# Minibinder substitutions against an ANR family regulator

The target is an ANR family transcriptional regulator from Pasteurella skyensis, or possibly one domain of it.

Target sequence: MSGIVQSANATIKKQLDAERKATYIYVAKQARDIENQKNERYLEAVNLWRKAAKLARNYKNRIYALNRAEFLEAWGERIYQREKQGL

Starting binder, 94 residues: DESEEEIEKELKKLLKRVLKSMDDKPALDALIAQLKKLLEMLDDDDDSFWKLIIKNFIDDLKDIRDSTDPEYIKEAKKHLKKQIKILFAEEDDD

Modelled complex:
């Protein structure tokens, strides 16, 4: 089972590391893209920022994402209502 | 790696200037441009965390610059100052 597939094990570890890094980066980028639409989807962006925070292994990324989610939850509706009225 | 340390050092320098100049729109425009130049100097590999960090601050600054809502601007500045200060807090590498 473990024998000869040492190359496969190294490949799997690389993929897992890349997945974790890409998953945070992907989710945080997705959250920002949706946030920038400035529409009713801002609640999706809040949830995505919170998801990114749970995926973040780096303390600074985690705190950024949590703080951004909190800010957007508090102020996102104000932006959405203004855009809905054409302002 | 010494180039990663230089990028972090330059980013911290620029963000300290943001804290001092956030109320001056032309100064903010200049700082955004300098952050974009720093972003362009980064290779697109494992240093993508620094790219993401810099992009996030650029977007936050643009959001403040482009808003016409003074109450939103005040709270967004307060939020950004908090984020910058957390970035400079160095002790938490458990």
């Amino acid at each position: 089972m473990s024998g000869i597939v040492q190359s496969a094990n190294a490949t799997i570890k690389k993929q897992l590391d890349a997945e974790r890094k890409a998953t945070y980066i992907y989710v945080a980028k997705q959250a920002r893209d949706i946030e920038n639409q400035k529409n009713e989807r801002y609640l999706e962006a809040v949830n995505l920022w919170r998801k990114a925070a749970k995926l973040a292994r780096n303390y600074k990324n985690r705190i950024y994402a949590l703080n951004r989610a909190e800010f957007l939850e508090a102020w996102g509706e104000r932006i959405y209502q203004r855009e809905k009225q054409g302002l | 790696d010494e180039s990663e340390e230089e990028i972090e050092k330059e980013l911290k320098k620029l963000l300290k200037r943001v804290l001092k100049s956030m109320d001056d729109k032309p100064a903010l425009d200049a700082l955004i441009a300098q952050l974009k130049k720093l972003l362009e100097m980064l290779d697109d590999d494992d240093d993508s965390f620094w790219k993401l960090i810099i992009k996030n601050f650029i977007d936050d600054l643009k959001d403040i610059r482009d808003s016409t809502d003074p109450e939103y601007i005040k709270e967004a500045k307060k939020h950004l100052k908090k984020q910058i200060k957390i970035l400079f807090a160095e002790e938490d590498d458990d």

All structures here are computed models of target and binder together, and all binding outcomes are predictions from those models, not measurements.

## Helix 3 and the N-terminal loop

Trial 1 puts alanine in place of the binder's Asp60, a helix 3 residue that forms salt bridges with target Arg32 and Arg68 and a hydrogen bond to Tyr64. The variant seems, by prediction, to bind about as strongly as the starting design, which remains the incumbent. Alanine makes no steady contact, but binder Phe49 and Leu52 find new packing, which may compensate.

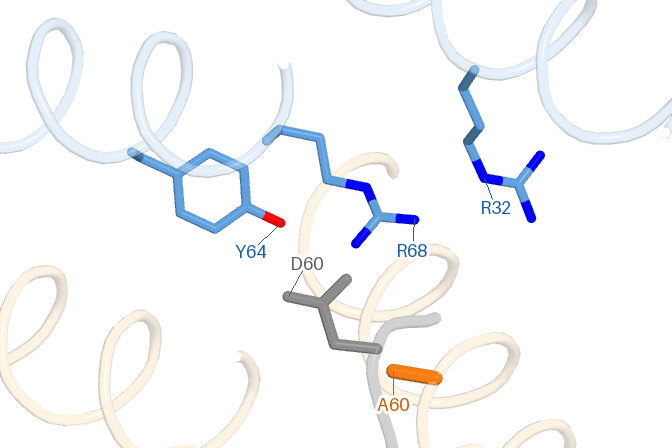
Alanine in place of Asp60 near Arg32, Tyr64 and Arg68, with the old side chain gray, the new one orange and target residues blue. These views use one predicted model apiece and draw its polar contacts as dashes; the text counts only contacts that most of the models share.

Trial 2 puts proline in place of Glu8, a loop residue paired with target Lys60. Following this substitution, the binder is expected to bind more tightly, and it becomes the incumbent. Pro8 has no steady contact, while binder Glu2 now lies against target Tyr24 and hydrogen-bonds to the backbone of Arg57 and Asn58. Proline restricts the backbone, so it may help by redirecting the loop.

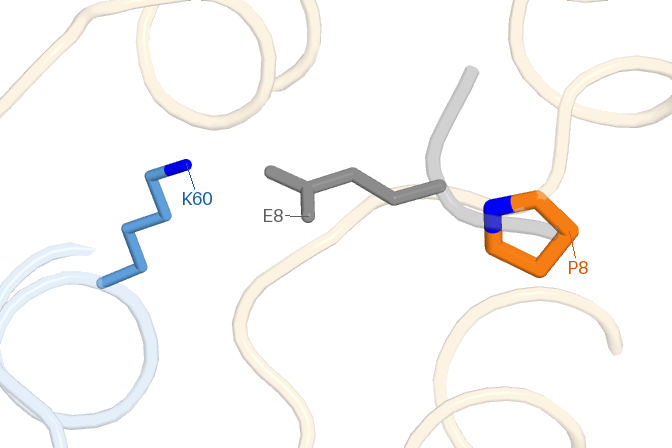
Proline in place of Glu8, with target Lys60.

## Helix 4 and the flanking loops

Trial 3 puts phenylalanine in place of that Glu2, tyrosine in place of Asp47 and glycine in place of Tyr72. Asp47, in a loop, pairs with target Lys29; Tyr72, on helix 4, rests against target Phe71, Trp75 and Ile79. For predicted binding, the combination is very harmful. The model cannot place the variant reliably. Stripping an aromatic ring from a hydrophobic patch is a plausible cause, but it is not isolated.

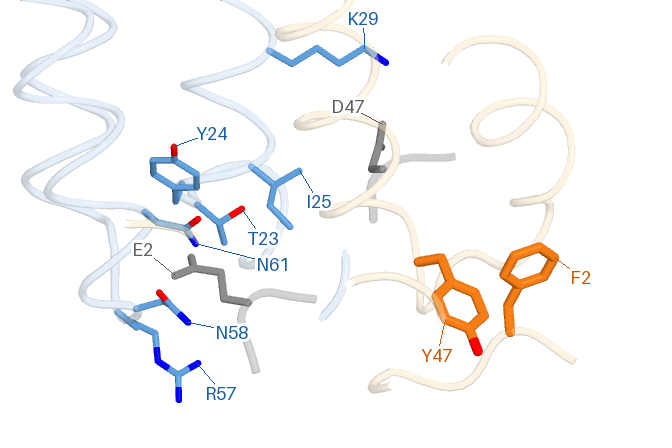
Phenylalanine in place of Glu2 and tyrosine in place of Asp47, laid onto the earlier pose, with target residues including Tyr24, Lys29, Arg57 and Asn58.

Trial 4 puts proline in place of Asp1, which grazes target Ile25, and methionine in place of Asp63, a helix 3 partner of target Lys38. After these substitutions, the modelled binder holds on about as tightly as the incumbent, which stays. Pro1 makes no steady contact and Glu2 lets go, while Met63 lies against target Lys38 and Ile79. Nonpolar contact may offset the lost salt bridge.

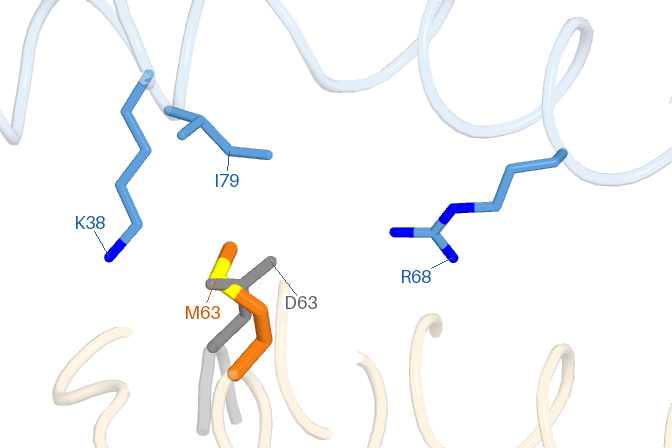
Methionine in place of Asp63, with target Lys38, Arg68 and Ile79.

Trial 5 puts threonine in place of Asp69, phenylalanine in place of Lys82 and histidine in place of Gln83. Asp69, in a loop, pairs with target Arg78. On helix 4, Lys82 brushes target Asn67, and Gln83 lies against target Tyr64, hydrogen-bonding to its backbone and to Asn67. Against the incumbent, the variant is predicted to be a far poorer binder. Thr69 loses the salt bridge, and His83 keeps the Asn67 bond but loses the backbone one. Either loss could outweigh the packing Phe82 gains on target Ile63 and Asn67.

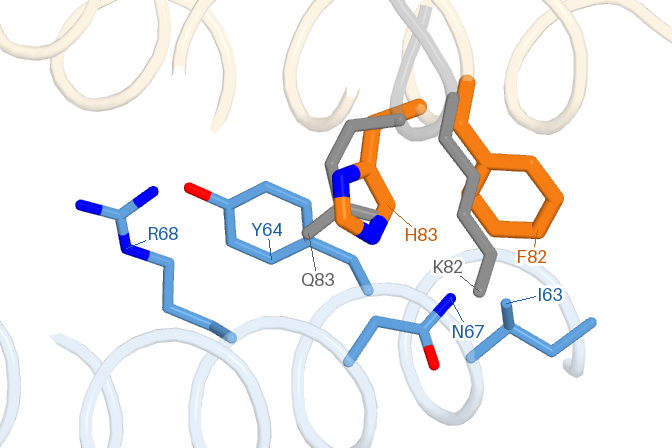
Histidine in place of Gln83 and phenylalanine in place of Lys82, with target Ile63, Tyr64, Asn67 and Arg68.

Trial 6 puts glutamate in place of Asp63, isoleucine in place of Tyr72 and isoleucine in place of Lys82, which respectively meet target Lys38, the Phe71 patch and, lightly, Asn67. It seems from the model that this variant binds far less strongly than the incumbent. No dependable arrangement emerges. As in trial 3, the Tyr72 ring is gone, suggesting that it matters, although other substitutions accompany it both times.

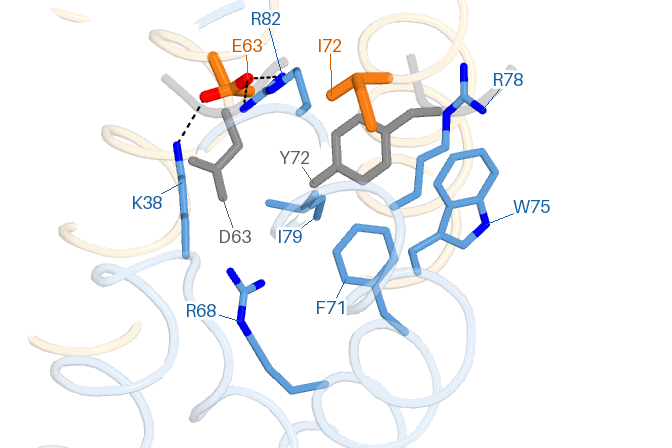
Isoleucine in place of Tyr72 and glutamate in place of Asp63, with target residues including Lys38, Phe71, Trp75 and Ile79.

## The chain ends and neighbouring positions

Trial 7 puts tyrosine in place of Glu5, a loop residue without a steady target contact. Following this substitution, the binder is expected to bind about as tightly as the incumbent, which is kept. Tyr5 finds no partner either, which probably explains the indifference, although binder Asp63 gains a salt bridge to target Arg68.

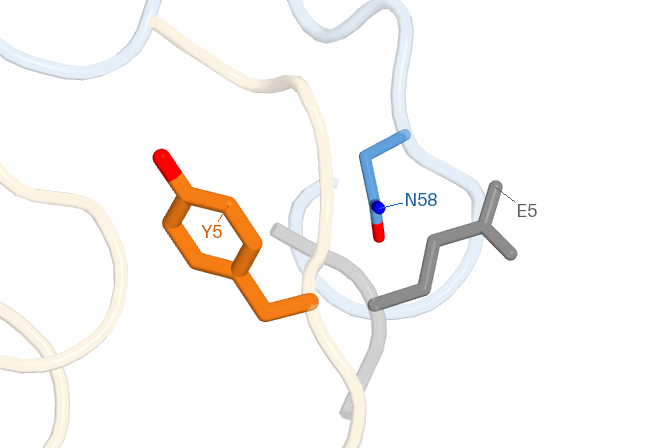
Tyrosine in place of Glu5, with target Asn58.

Trial 8 puts leucine in place of Glu2, lysine in place of Asp63 and threonine in place of Ser67. Glu2 touches target Tyr24 and residues 56 to 58, Asp63 pairs with target Lys38, and Ser67, in a loop, has no steady partner. For predicted binding, the combination is inconsequential, and it is not kept. The binder shifts: Leu2 has no steady contact, Lys63 pairs with target Glu35, and Thr67 grazes target Arg82. The charge reversal may be tolerated because an acidic partner is within reach.

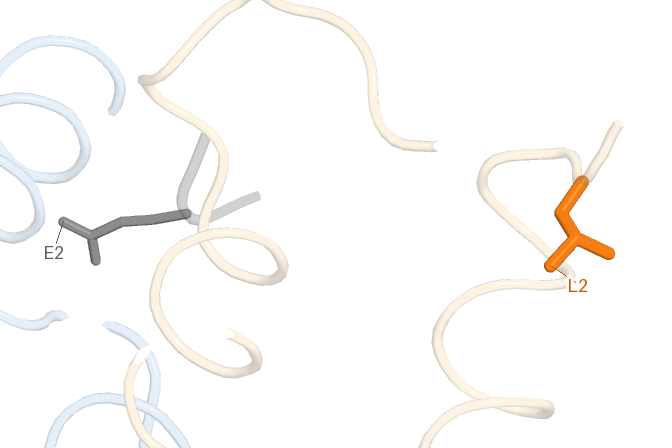
Leucine in place of Glu2, with the old binder laid onto the new pose and no target residue close enough to draw.

Trial 9 puts threonine in place of Ile86, which sits on helix 4 against target Ile63, and asparagine in place of Glu91, a loop residue with no steady contact. After these substitutions, the binder is predicted to hold on far more tightly, and it becomes the incumbent. Thr86 still touches Ile63, and Asn91 has no partner. Elsewhere, binder Phe49, Leu52 and Ile53 settle against target Tyr24, Ala28 and Tyr64, respectively. Better seating of helix 3 may account for the gain, though the substituted residues' own contacts do not explain it.

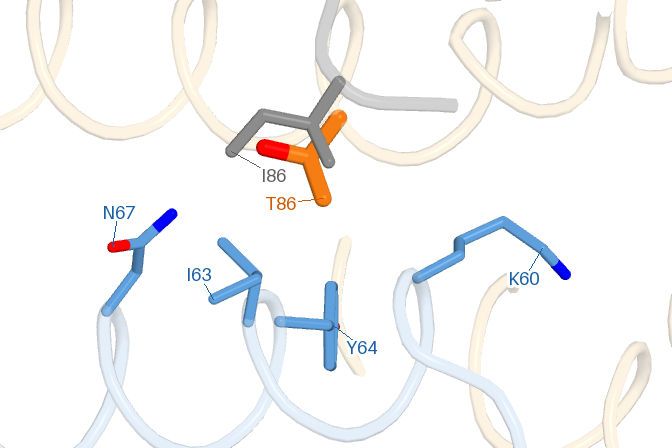
Threonine in place of Ile86, with target Lys60, Ile63, Tyr64 and Asn67.

## Around target Tyr64 and Lys60

Trial 10 puts asparagine in place of Gln83, the residue hydrogen-bonded to target Asn67 and the Tyr64 backbone. Against the incumbent, this is predicted to leave a far poorer binder. Asn83 keeps the Asn67 bond and the Tyr64 packing but misses the backbone, and helix 3 rearranges its contacts. The amide is the same, so being one carbon shorter is the likely problem.

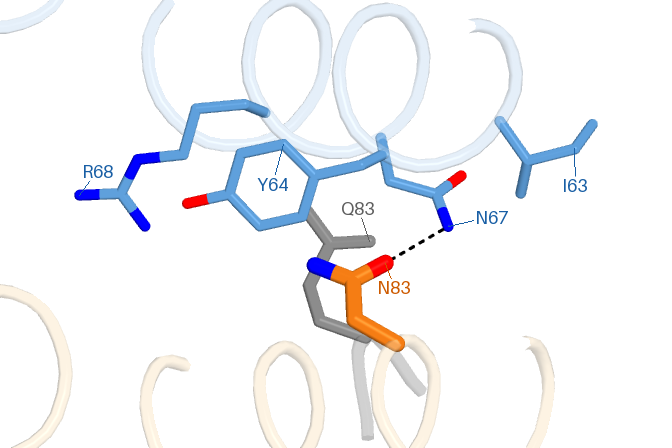
Asparagine in place of Gln83, with target Ile63, Tyr64, Asn67 and Arg68.

Trial 11 puts leucine in place of the same doubly hydrogen-bonded Gln83. This variant seems, by prediction, to bind far less strongly than the incumbent. Leu83 fits against target Tyr64 and Asn67 but forms neither bond, and binder His79 loses target Arg68. Histidine, asparagine and leucine all lack the bond to the Tyr64 backbone, which suggests that it is glutamine's key contribution.

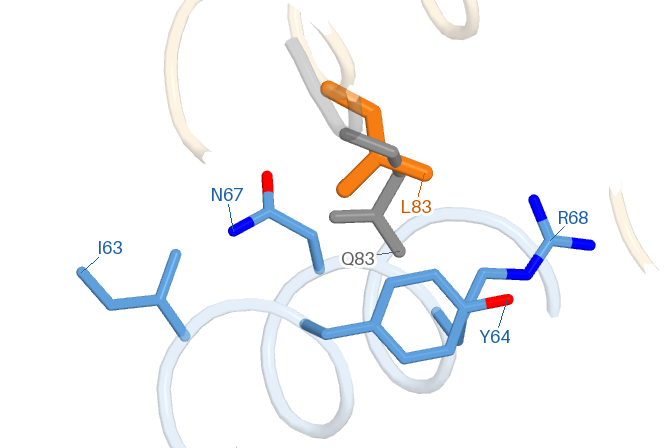
Leucine in place of Gln83, with target Ile63, Tyr64, Asn67 and Arg68.

Trial 12 puts leucine in place of Ala89, a loop residue with no steady contact. Following this substitution, the binder is expected to bind about as tightly as the incumbent, which stays. Leu89 only skims target Tyr59 and Lys60, probably burying too little surface to matter.

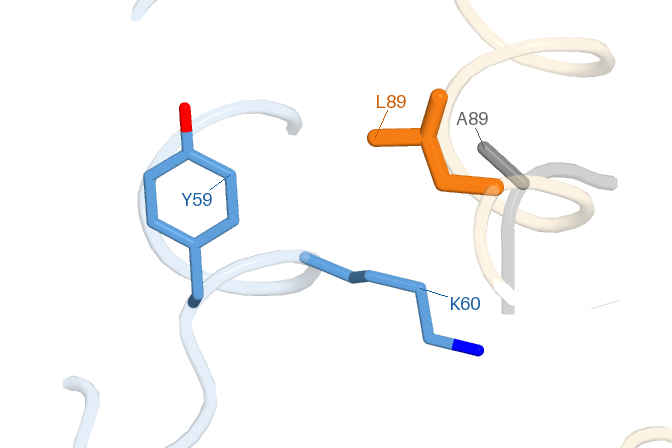
Leucine in place of Ala89, with target Tyr59 and Lys60.

Trial 13 puts aspartate in place of Glu71, which lies on helix 4 against target Trp75 and pairs with Arg78, and asparagine in place of Gln83, the partner of target Tyr64 and Asn67. For predicted binding, the pair is very harmful. Asp71 keeps both partners, while Asn83 again misses the Tyr64 backbone. Trial 10 suggests that Asn83 is enough to explain the loss.

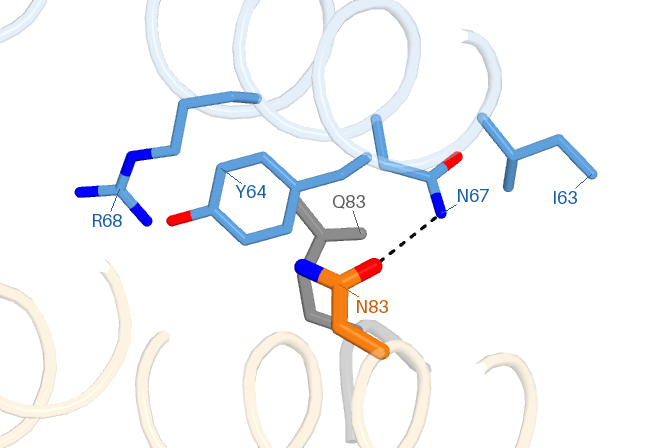
Asparagine in place of Gln83, with target Ile63, Tyr64, Asn67 and Arg68.

Trial 14 puts glutamate in place of Leu87, which rests on helix 4 against target Lys60 and Tyr64, and glycine in place of Glu90, a loop residue without a steady partner. After these substitutions, the modelled binder holds on far more loosely than the incumbent. Glu87 makes only a backbone hydrogen bond to Lys60, Gly90 grazes target Tyr59, and binder Phe49 and Leu52 lose packing. Losing nonpolar cover for Tyr64 is a plausible cause, though the glycine may contribute.

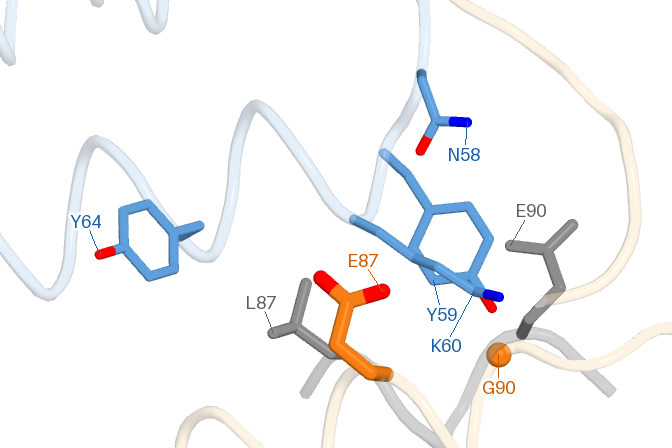
Glutamate in place of Leu87 and glycine in place of Glu90, with target Asn58, Tyr59, Lys60 and Tyr64.

## Across both helices

Trial 15 puts glutamate in place of Lys55 on helix 3, glycine in place of Glu75 on helix 4 and glutamate in place of Asp92 in the terminal loop. Only Glu75 has a steady contact, against target Trp75. Against the incumbent, the variant is predicted to be a better binder, and it is carried forward. Glu55 pairs with target Arg32, Gly75 lightly touches target Phe71 and Trp75, and Glu92 has no partner. Binder Lys82 also pairs with target Glu70. Better charge matching may explain the gain, but no substitution is isolated.

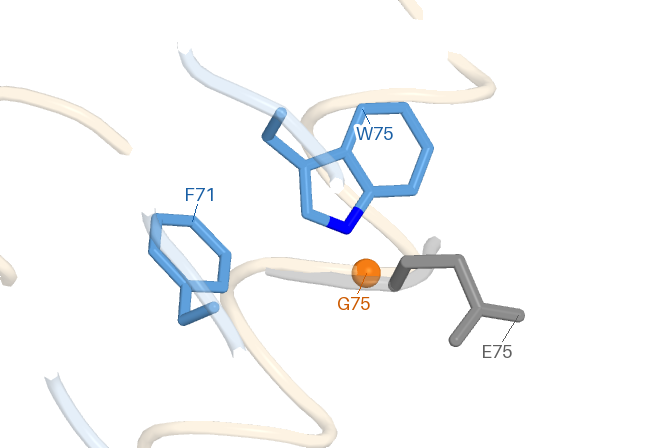
Glycine in place of Glu75, with target Phe71 and Trp75.

Trial 16 puts proline in place of Glu90, which now brushes target Lys60. It seems from the model that this variant binds about as strongly as the incumbent, which is retained. Pro90 has no steady contact, and binder Thr86 gains packing on target Tyr64. The old, glancing contact probably contributes little.

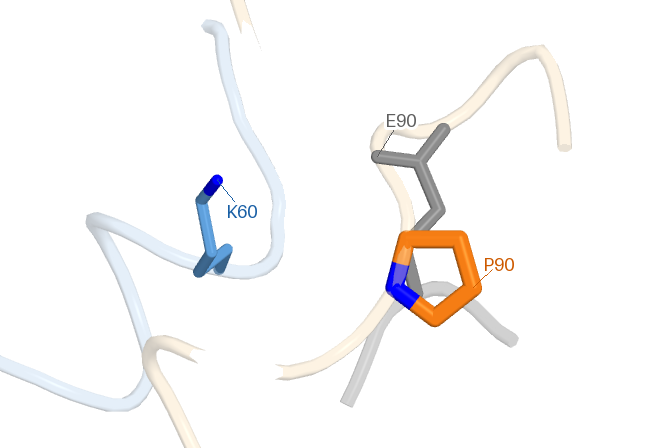
Proline in place of Glu90, with target Lys60.

Trial 17 puts aspartate in place of Phe49, which lies on helix 3 against target Tyr24, Ile25 and Asn61, and aspartate in place of Glu71, now only grazing target Trp75 and Arg78. Following these substitutions, the binder is expected to bind less tightly. It shifts, with Asp49 bonding to target Lys21 and Asn58, and Asp71 pairing with target Arg82. Binder Ile53 leaves target Tyr64. The new polar contacts probably fail to replace the ring's packing, though both substitutions may contribute.

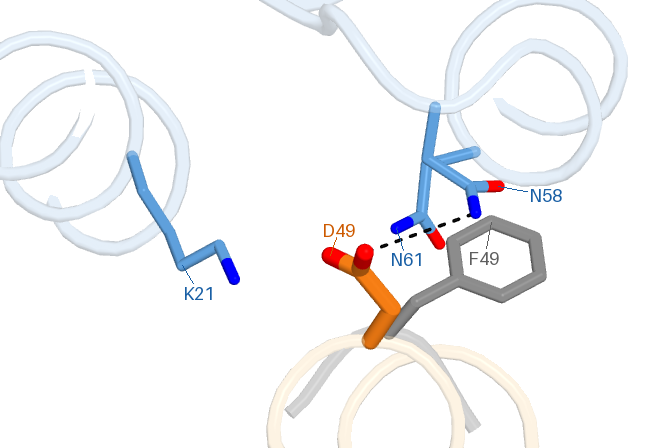
Aspartate in place of Phe49, with the old binder laid onto the new pose, near target Lys21, Asn58 and Asn61.

Trial 18 puts glutamine in place of Ile53, which sits on helix 3 against target Tyr64. For predicted binding, the substitution is very harmful. Gln53 only skims target Asn61 and Tyr64, and binder Phe49 and Leu52 lose packing. Binder Asp60 and Asp63 gain salt bridges, but these apparently cannot make up for a disturbed hydrophobic cluster.

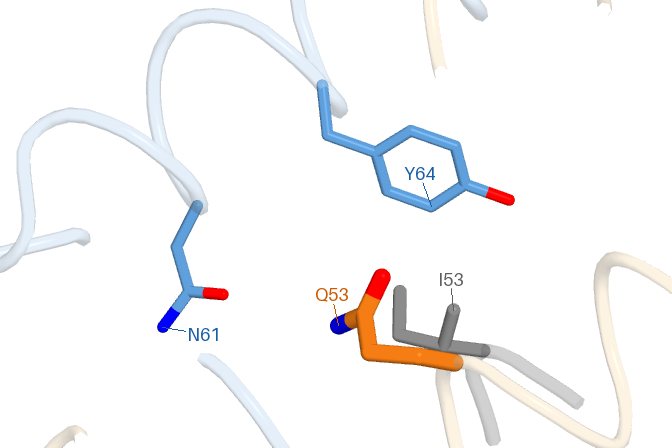
Glutamine in place of Ile53, with target Asn61 and Tyr64.

## What this target wants

The best design comes from trial 15 and carries Pro8, Glu55, Gly75, Thr86, Asn91 and Glu92. It is predicted to bind far better than the start, with a confidently modelled interface.

Final sequence: DESEEEIPKELKKLLKRVLKSMDDKPALDALIAQLKKLLEMLDDDDDSFWKLIIENFIDDLKDIRDSTDPEYIKGAKKHLKKQIKTLFAENEDD

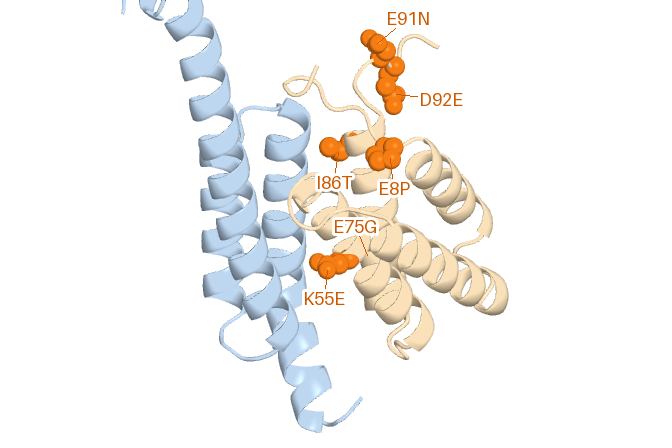
The whole final complex, with the target pale blue, the binder pale orange and side chains that differ from the start as orange spheres.

The predictions favor a nonpolar face on helix 3, with Phe49 against target Tyr24 and Ile25, Leu52 against target Ala28 and Lys29, and Ile53 against target Tyr64. On helix 4, they favor glutamine at 83, long and polar enough to bond to both target Asn67 and the Tyr64 backbone. Single substitutions support Ile53 and Gln83 most directly. Combined trials also point to an aromatic ring at 72, covering target Phe71, Trp75 and Ile79, and to leucine at 87 beside Tyr64.

Around these anchors, the favored design matches the target's arginines with acids: Glu55 and Asp59 with Arg32, Asp60 with Arg68, Asp63 with Arg82, and Asp69 with Arg78. Individual salt bridges appear negotiable, since positions 60 and 63 tolerate change in earlier designs, and loop positions 5, 89 and 90 accept the single substitutions tried. The predictions argue against shortening Gln83 or making it nonpolar, removing the Tyr72 ring, or trading the packing at 49, 53 and 87 for polar side chains.